An arginine stands on a helix in the ATP-cone domain of NrdR, a transcriptional repressor from Thermosipho melanesiensis. Flanked by valines, it marks the site addressed here by a 124-residue nanobody. All structures and binding outcomes below are computed, and none comes from an assay.

Target: VFVVKKDGKREKFDRAKILNGVMKACEKTNVTLEEIEKLVDDVVNDVQKSGNLEILTLEIGKLVMEKLKKLNGVAYVRFASVYKDFREIDQ

Starting nanobody: EVQLVESGGGLVRAGGSLRLSCAASLRTSSDDLIILGWFRQDPGKEREFVAAISWDYDITSYPDSVKGRFTISKDNARNAVYLQMNNLKPEDTAVYYCAVDIYSRGKGEWFDYWGQGTQVTVSS

In silico complex, binder last:
Amino acid sequence: VFVVKKDGKREKFDRAKILNGVMKACEKTNVTLEEIEKLVDDVVNDVQKSGNLEILTLEIGKLVMEKLKKLNGVAYVRFASVYKDFREIDQ
Amino acid sequence: EVQLVESGGGLVRAGGSLRLSCAASLRTSSDDLIILGWFRQDPGKEREFVAAISWDYDITSYPDSVKGRFTISKDNARNAVYLQMNNLKPEDTAVYYCAVDIYSRGKGEWFDYWGQGTQVTVSS
């Protein structure tokens, strides 16, 4: 599966990038590594079940936010704020 | 450097309302992301998340235990965050803490800062 950025460039889907972003959002919270790993696996499964060869970066962000909101409200607001602040994504 | 001062706590009857205020002294880079929030703690229990709001984007979150009863809001001009608490229950009795959470883009880390807390007591 390839990830299509807003500028149209493609890169391979990379679980590690998702994991790192979620880990950053969950720093100094009560969220365990096991919970983080489960969330990331659920996102990967959702991407794979779609059957699409390509997915927008925006869609991945939405999947993560949906799951984080249920897991930890602080982590959710952290992640969502970073997501909205990335001006380079809008180019 | 962050200083947080809570006010508005007190004693209220069940079903009543209180509004907590937190004055924040924030000295951050313009690139930093800022989240303000409220937590509470019963004696002998872990600190519980109550509400959060992003400073720049008005993104909010609440746990189910307070959703529909509590509202977080902010006043950027006054560097203040508020928690409006309606339909209060004895279970809401706790020390309420204002917190700020800063993402330093230079360090790539979140840093959290806490106030001293304000007591809220809800009587039957």

Numbering runs sequentially along each chain, so that arginine is the target's Arg78. Each variant edits the template, the best nanobody so far.

## Variant 1

Are Ala52 to Gly, Tyr57 to Val, Ile59 to Ala and Glu109 to Arg expected to increase affinity?

Prediction: No; a decrease is expected.

No reliable bound structure emerges. In the template's CDR2, Tyr57 hydrogen-bonds to the target's Asp85, and Ile59 covers its Tyr76, Val77 and Ala80. Shrinking both plausibly removes support, though the four edits cannot be separated.

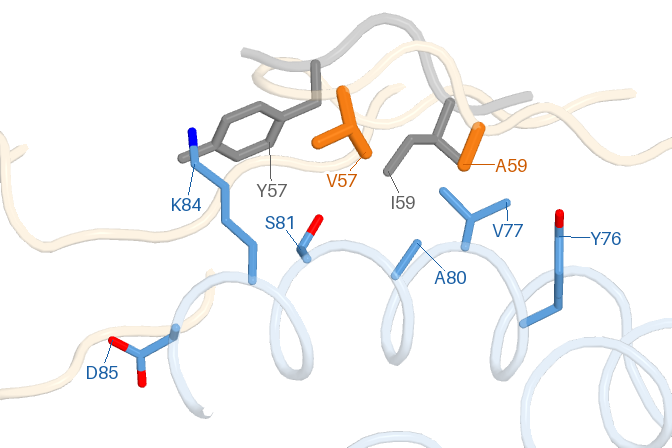
Ile59 to Ala and Tyr57 to Val near Val77 and Asp85, with old side chains gray, new ones orange and target residues blue. Here and below, any dashes link polar atoms that lie close in one sampled model; only those that persist from model to model count as bonds in the text.

## Variant 2

What happens to binding with Asp101 to Tyr?

Prediction: It likely stays put.

This CDR3 position gives up a salt bridge to the target's Arg78 and instead rests against Arg78 and Val74. The new packing may offset the lost charge pair.

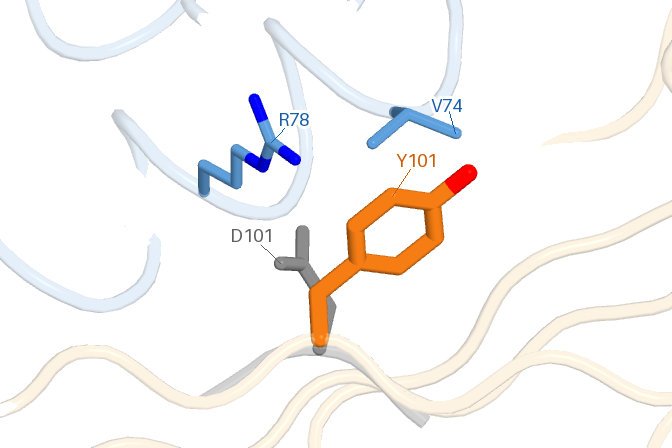
Asp101 to Tyr beside the target's Val74 and Arg78.

## Variant 3

Where do Tyr57 to His and Asp101 to Thr belong: stronger binder, weaker binder or no change?

Prediction: No change.

His57 preserves tyrosine's contacts with the target's Ser81, Lys84 and Asp85, hydrogen bond included. Thr101 meets Arg78 through packing and a hydrogen bond, again suggesting that the salt bridge is replaceable.

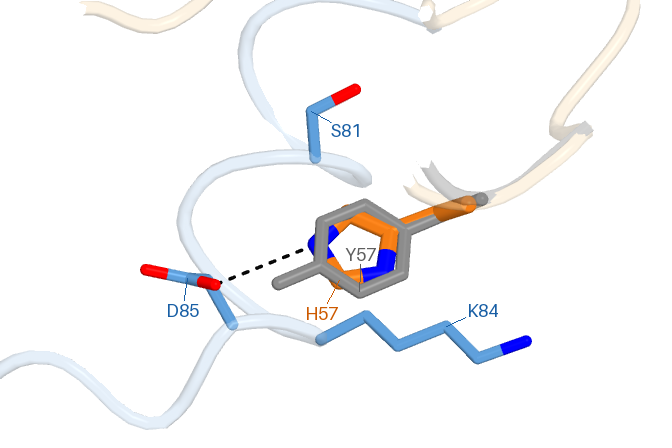
Tyr57 to His beside the target's Ser81, Lys84 and Asp85.

## Variant 4

What does Asp112 to Glu do to the strength of the complex?

Prediction: Nothing notable.

In CDR3, Asp112 only grazes the target's Lys28, while the longer glutamate forms a salt bridge with Arg78. That arginine already has the binder's Asp101 as a partner, so a second acid may add little.

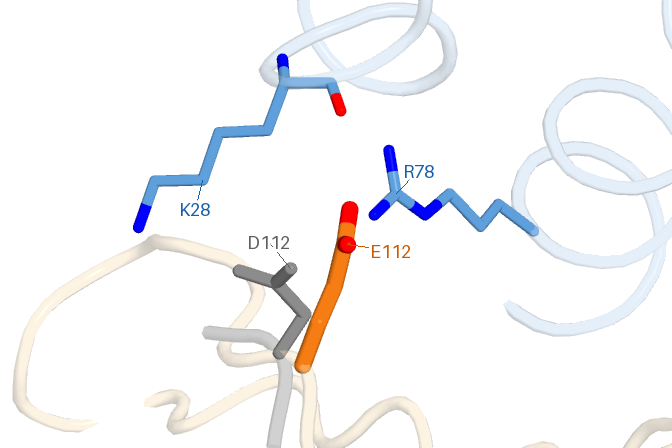
Asp112 to Glu near the target's Lys28 and Arg78.

## Variant 5

Are Leu33 to Thr, Trp55 to Arg, Thr60 to Glu and Glu109 to Arg expected to increase affinity?

Prediction: Yes, an increase is expected, and this becomes the template.

In CDR1, Thr33 keeps leucine's packing on the target's Val82 and Asp85, reaches Ser81 and adds a hydrogen bond to Asp85. The other edited residues make little or no contact, and the binder's Arg105 loses its salt bridge to Asp85. A small hydroxyl-bearing side chain suits this partly polar patch, but no single edit can claim the gain.

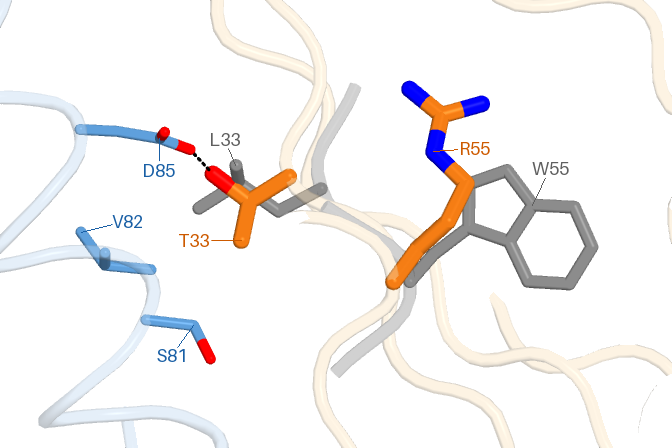
Leu33 to Thr and Trp55 to Arg, shown with the target's Ser81, Val82 and Asp85.

## Variant 6

What happens to binding with Asp101 to Met?

Prediction: It likely goes up, so Met101 is carried forward.

Methionine only brushes the target's Val74 and Arg78. However, the binder's Asp112 switches its salt bridge from Lys28 to Arg78, and its Trp110 regains a backbone hydrogen bond to Lys28. The benefit may lie in this rearrangement, since removing the acid brought no predicted gain with tyrosine or threonine on the earlier template.

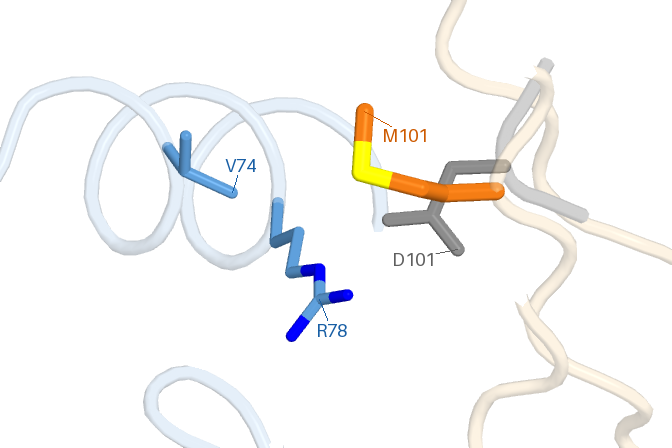
Asp101 to Met beside the target's Val74 and Arg78.

## Variant 7

Do Asp31 to Tyr and Trp110 to Gln make a stronger binder, a weaker binder or no change?

Prediction: A weaker binder.

CDR3's Trp110 lies against the target's Arg78 and Val82 and hydrogen-bonds to the backbone of Lys24. Glutamine hydrogen-bonds to Arg78 but loses the Val82 and Lys24 contacts. In CDR1, position 31 loses a faint touch on the target's Phe86. The missing indole ring is the likelier cause.

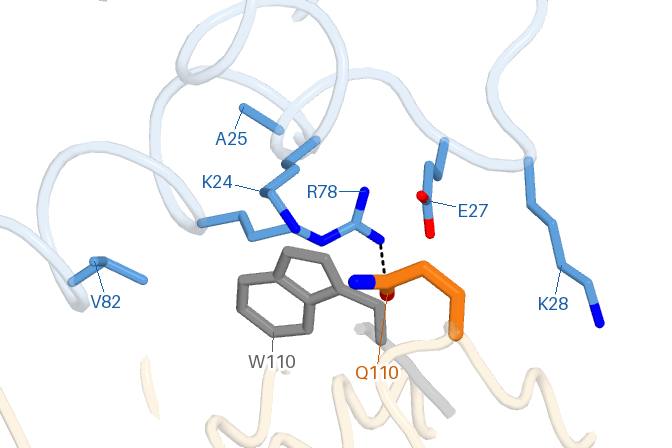
Trp110 to Gln among the target's Lys24, Glu27, Lys28, Arg78 and Val82.

## Variant 8

What does Trp110 to Tyr do to the strength of the complex?

Prediction: Weakens it.

Tyrosine packs against the target's Lys24 and Arg78 and bonds to the Arg78 backbone. Yet the Val82 contact disappears, as do the hydrogen bonds to Lys24, Glu27 and Lys28. An aromatic ring alone seems insufficient: tryptophan's shape and NH donor probably both matter.

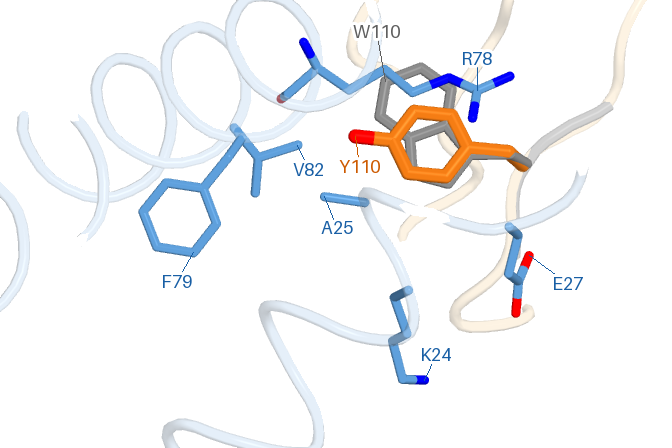
Trp110 to Tyr near the target's Lys24, Glu27, Arg78 and Val82.

## Variant 9

Is Gly108 to Trp expected to increase affinity?

Prediction: No; a decrease is expected.

This CDR3 glycine uses its backbone to hydrogen-bond to the target's Lys24. Tryptophan packs against Lys24 and Val82 instead, while the binder's Thr33 loses its bond to Asp85 and its Arg105 leaves Phe86. The added bulk may disturb neighbouring contacts.

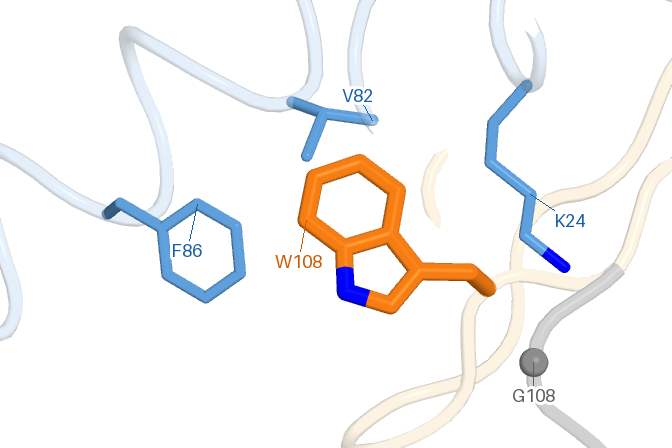
Gly108 to Trp near the target's Lys24, Val82 and Phe86.

## Variant 10

What happens to binding with Asp32 to Met and Thr33 to Ser?

Prediction: It likely stays put.

Ser33 stops packing against the target's Ser81 but retains Val82 and the hydrogen bond to Asp85. Met32, also in CDR1, merely skims Asp85 and Phe86. The hydroxyl at 33 may matter more than threonine's methyl group.

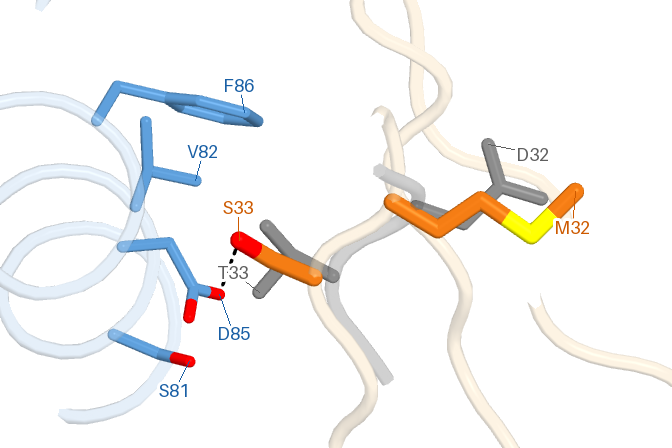
Thr33 to Ser and Asp32 to Met near the target's Ser81, Val82, Asp85 and Phe86.

## Variant 11

Which bin fits Asp32 to Leu with Glu60 to Gln: stronger binder, weaker binder or no change?

Prediction: Stronger binder, and both edits join the template.

Before and after, position 32 only grazes the target's Asp85, and position 60 its Tyr76 and Val77. Elsewhere, the binder's Tyr103 gains packing on Phe86, while its Ser54 and Gly108 lose hydrogen bonds. Shedding negative charge near Asp85 could help, but variant 10 also did that, and the contacts leave this gain unexplained.

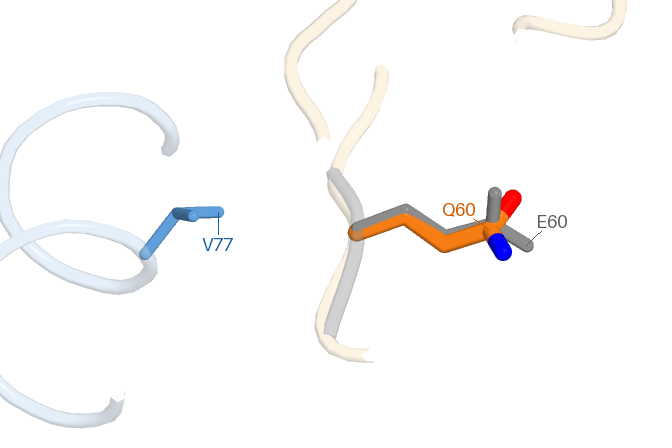
Glu60 to Gln near the target's Val77.

## Variant 12

What do Thr33 to Ala and Met101 to Ala do to the strength of the complex?

Prediction: They weaken it greatly.

Ala33 cannot offer a side-chain hydrogen bond to the target's Asp85 and scarcely reaches Ser81 or Val82. Ala101 no longer touches Val74. Set beside the tolerated Ser33, this points to the missing hydroxyl, though lost bulk at 101 may share the blame.

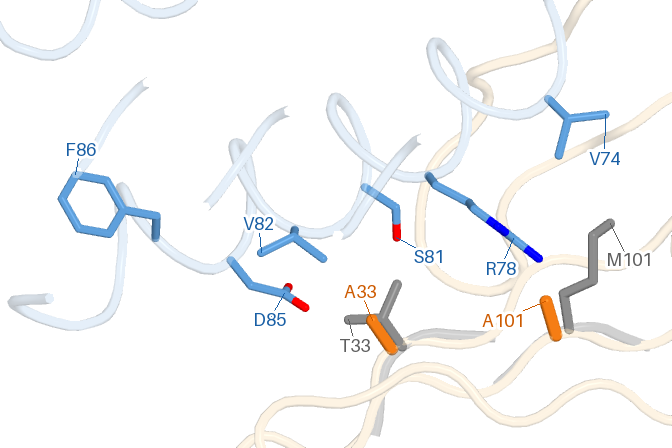
Thr33 to Ala and Met101 to Ala, with the target's Val74, Arg78, Val82 and Asp85.

## Variant 13

Are Asp31 to Leu and Arg105 to Trp expected to increase affinity?

Prediction: No; a decrease is expected.

In this template's CDR3, Arg105 lies against the target's Phe86 and forms a salt bridge with Glu88. Tryptophan covers Val82, Asp85 and Phe86 but forfeits the bridge, and the binder's Tyr103 leaves Phe86. This acidic edge may prefer a positive partner, although Leu31, which loses touch with the target, could contribute.

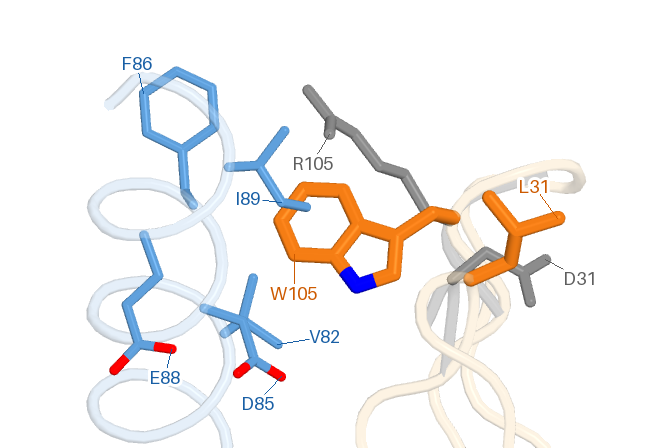
Arg105 to Trp and Asp31 to Leu, with the target's Val82, Asp85, Phe86 and Glu88.

## Variant 14

What happens to binding with Arg109 to Glu?

Prediction: It likely goes down.

Arg109, in CDR3, sits near the target's like-charged Lys28, so restoring the original acid might look helpful. Glutamate, however, finds no lasting partner. The contacts do not explain the drop, though longer-range repulsion from the target's Glu27 is conceivable.

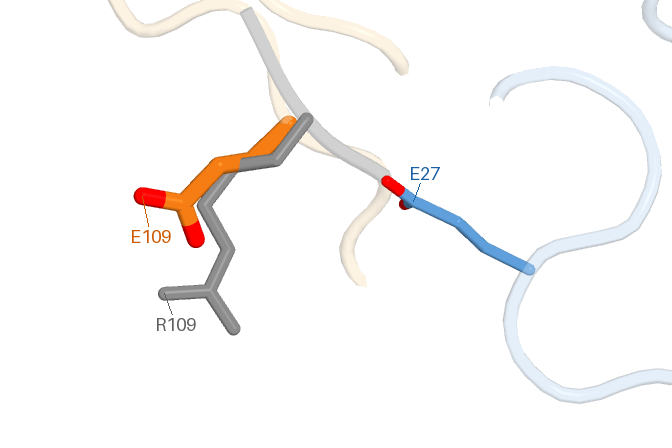
Arg109 to Glu near the target's Glu27.

## Variant 15

Do Ser61 to Gly and Arg105 to Phe give a stronger binder, a weaker binder or no change?

Prediction: A much weaker binder.

Phe105 spreads over the target's Val82, Asp85, Phe86 and Ile89, with no bridge to Glu88. In CDR2, Gly61 loosens serine's contact with Gly73. The nanobody shifts, and its framework residues Phe39 and Phe49 lose their respective packing on the target's Val74 and Gly73. Either edit could drive this movement.

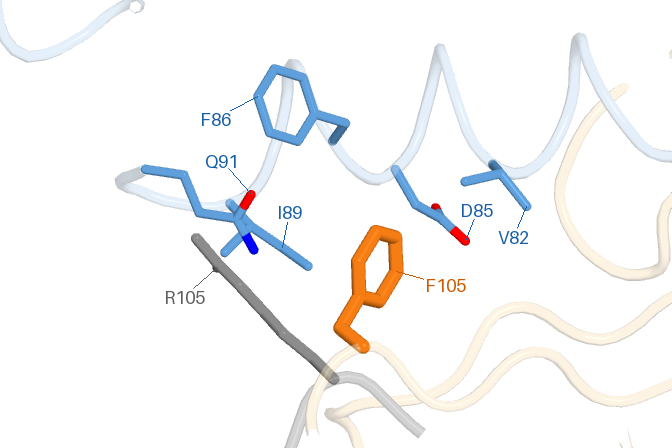
Arg105 to Phe near the target's Val82, Asp85, Phe86 and Ile89, with the old binder laid onto the new pose.

## Variant 16

What do Ile35 to Val, Met101 to Asp, Lys107 to Arg and Asp112 to Glu do to the strength of the complex?

Prediction: They weaken it sharply.

Val35 in CDR1 still packs against the target's Val77 and Arg78, and position 107 remains clear of the target. Asp101 and Glu112 both pair with Arg78, but the binder's Trp110 loses hydrogen bonds to Lys24 and Lys28. Restoring Asp101 plausibly undoes the gain of variant 6, though the other edits may deepen the loss.

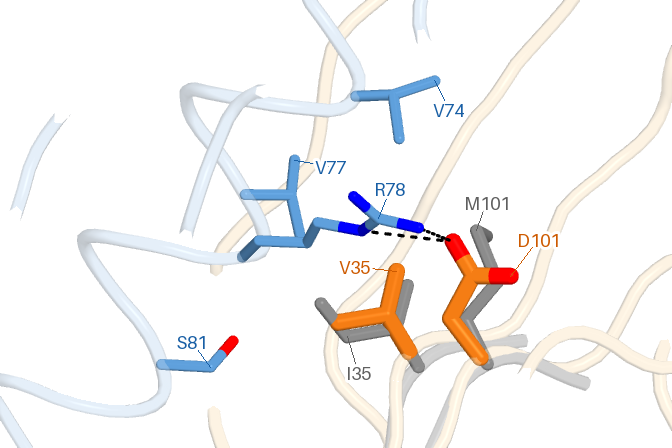
Ile35 to Val and Met101 to Asp near the target's Val74, Val77 and Arg78.

## Variant 17

Are Ile34 to Val and Ile35 to Val expected to increase affinity?

Prediction: No; no change is expected.

Position 34 makes no lasting target contact with either side chain, and Val35 keeps the packing on the target's Val77 and Arg78. Although the binder's Trp110 loses its bond to Lys24, the trimming appears tolerated, making Val35 an unlikely main culprit in variant 16.

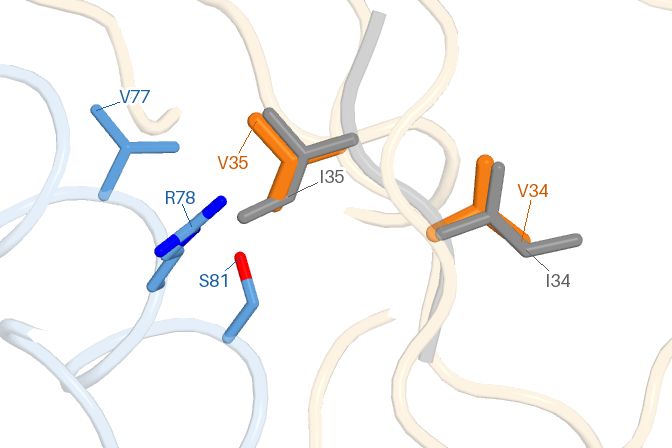
Ile35 to Val and Ile34 to Val, with the target's Val77, Arg78 and Ser81.

## What the target asks for

The best design overall is variant 11, predicted to bind far better than the start, with a confidently modelled interface. It carries Leu32, Thr33, Arg55, Gln60, Met101 and Arg109.

Final nanobody: EVQLVESGGGLVRAGGSLRLSCAASLRTSSDLTIILGWFRQDPGKEREFVAAISRDYDIQSYPDSVKGRFTISKDNARNAVYLQMNNLKPEDTAVYYCAVMIYSRGKGRWFDYWGQGTQVTVSS

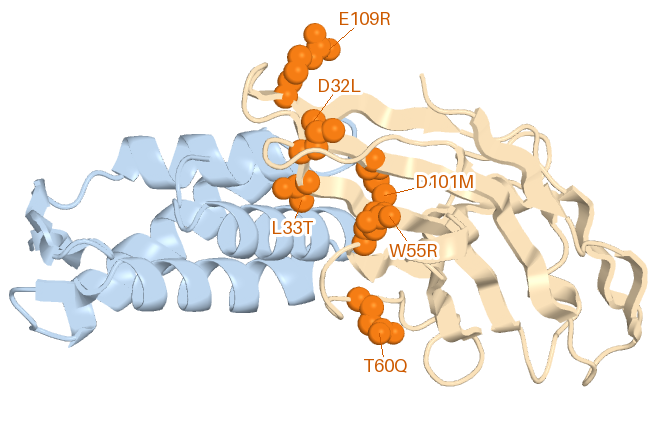
The final complex, with the target pale blue, the binder pale orange and side chains that differ from the start as orange spheres.

The predictions favor nonpolar cover for the target's helical stretch from Gly73 to Ala80, supplied by the binder's Ile35, Phe39, Phe49 and Ile59. Around the target's Arg78, they favor tryptophan at binder position 110, methionine at 101 and an acid at 112. The target's Asp85 is served by hydrogen-bond donors: threonine or serine at 33, tyrosine or histidine at 57. Arginine at 105 suits the target's Phe86 and Glu88, and arginine is preferred to glutamate at 109.

The predictions discourage replacing Trp110 or putting bulk at 108. Less certainly, because the edits came in groups, they warn against alanine at 33 and 101, aromatic rings at 105, shrinking 57 and 59 together, and crowding the target's Arg78 with a second acid.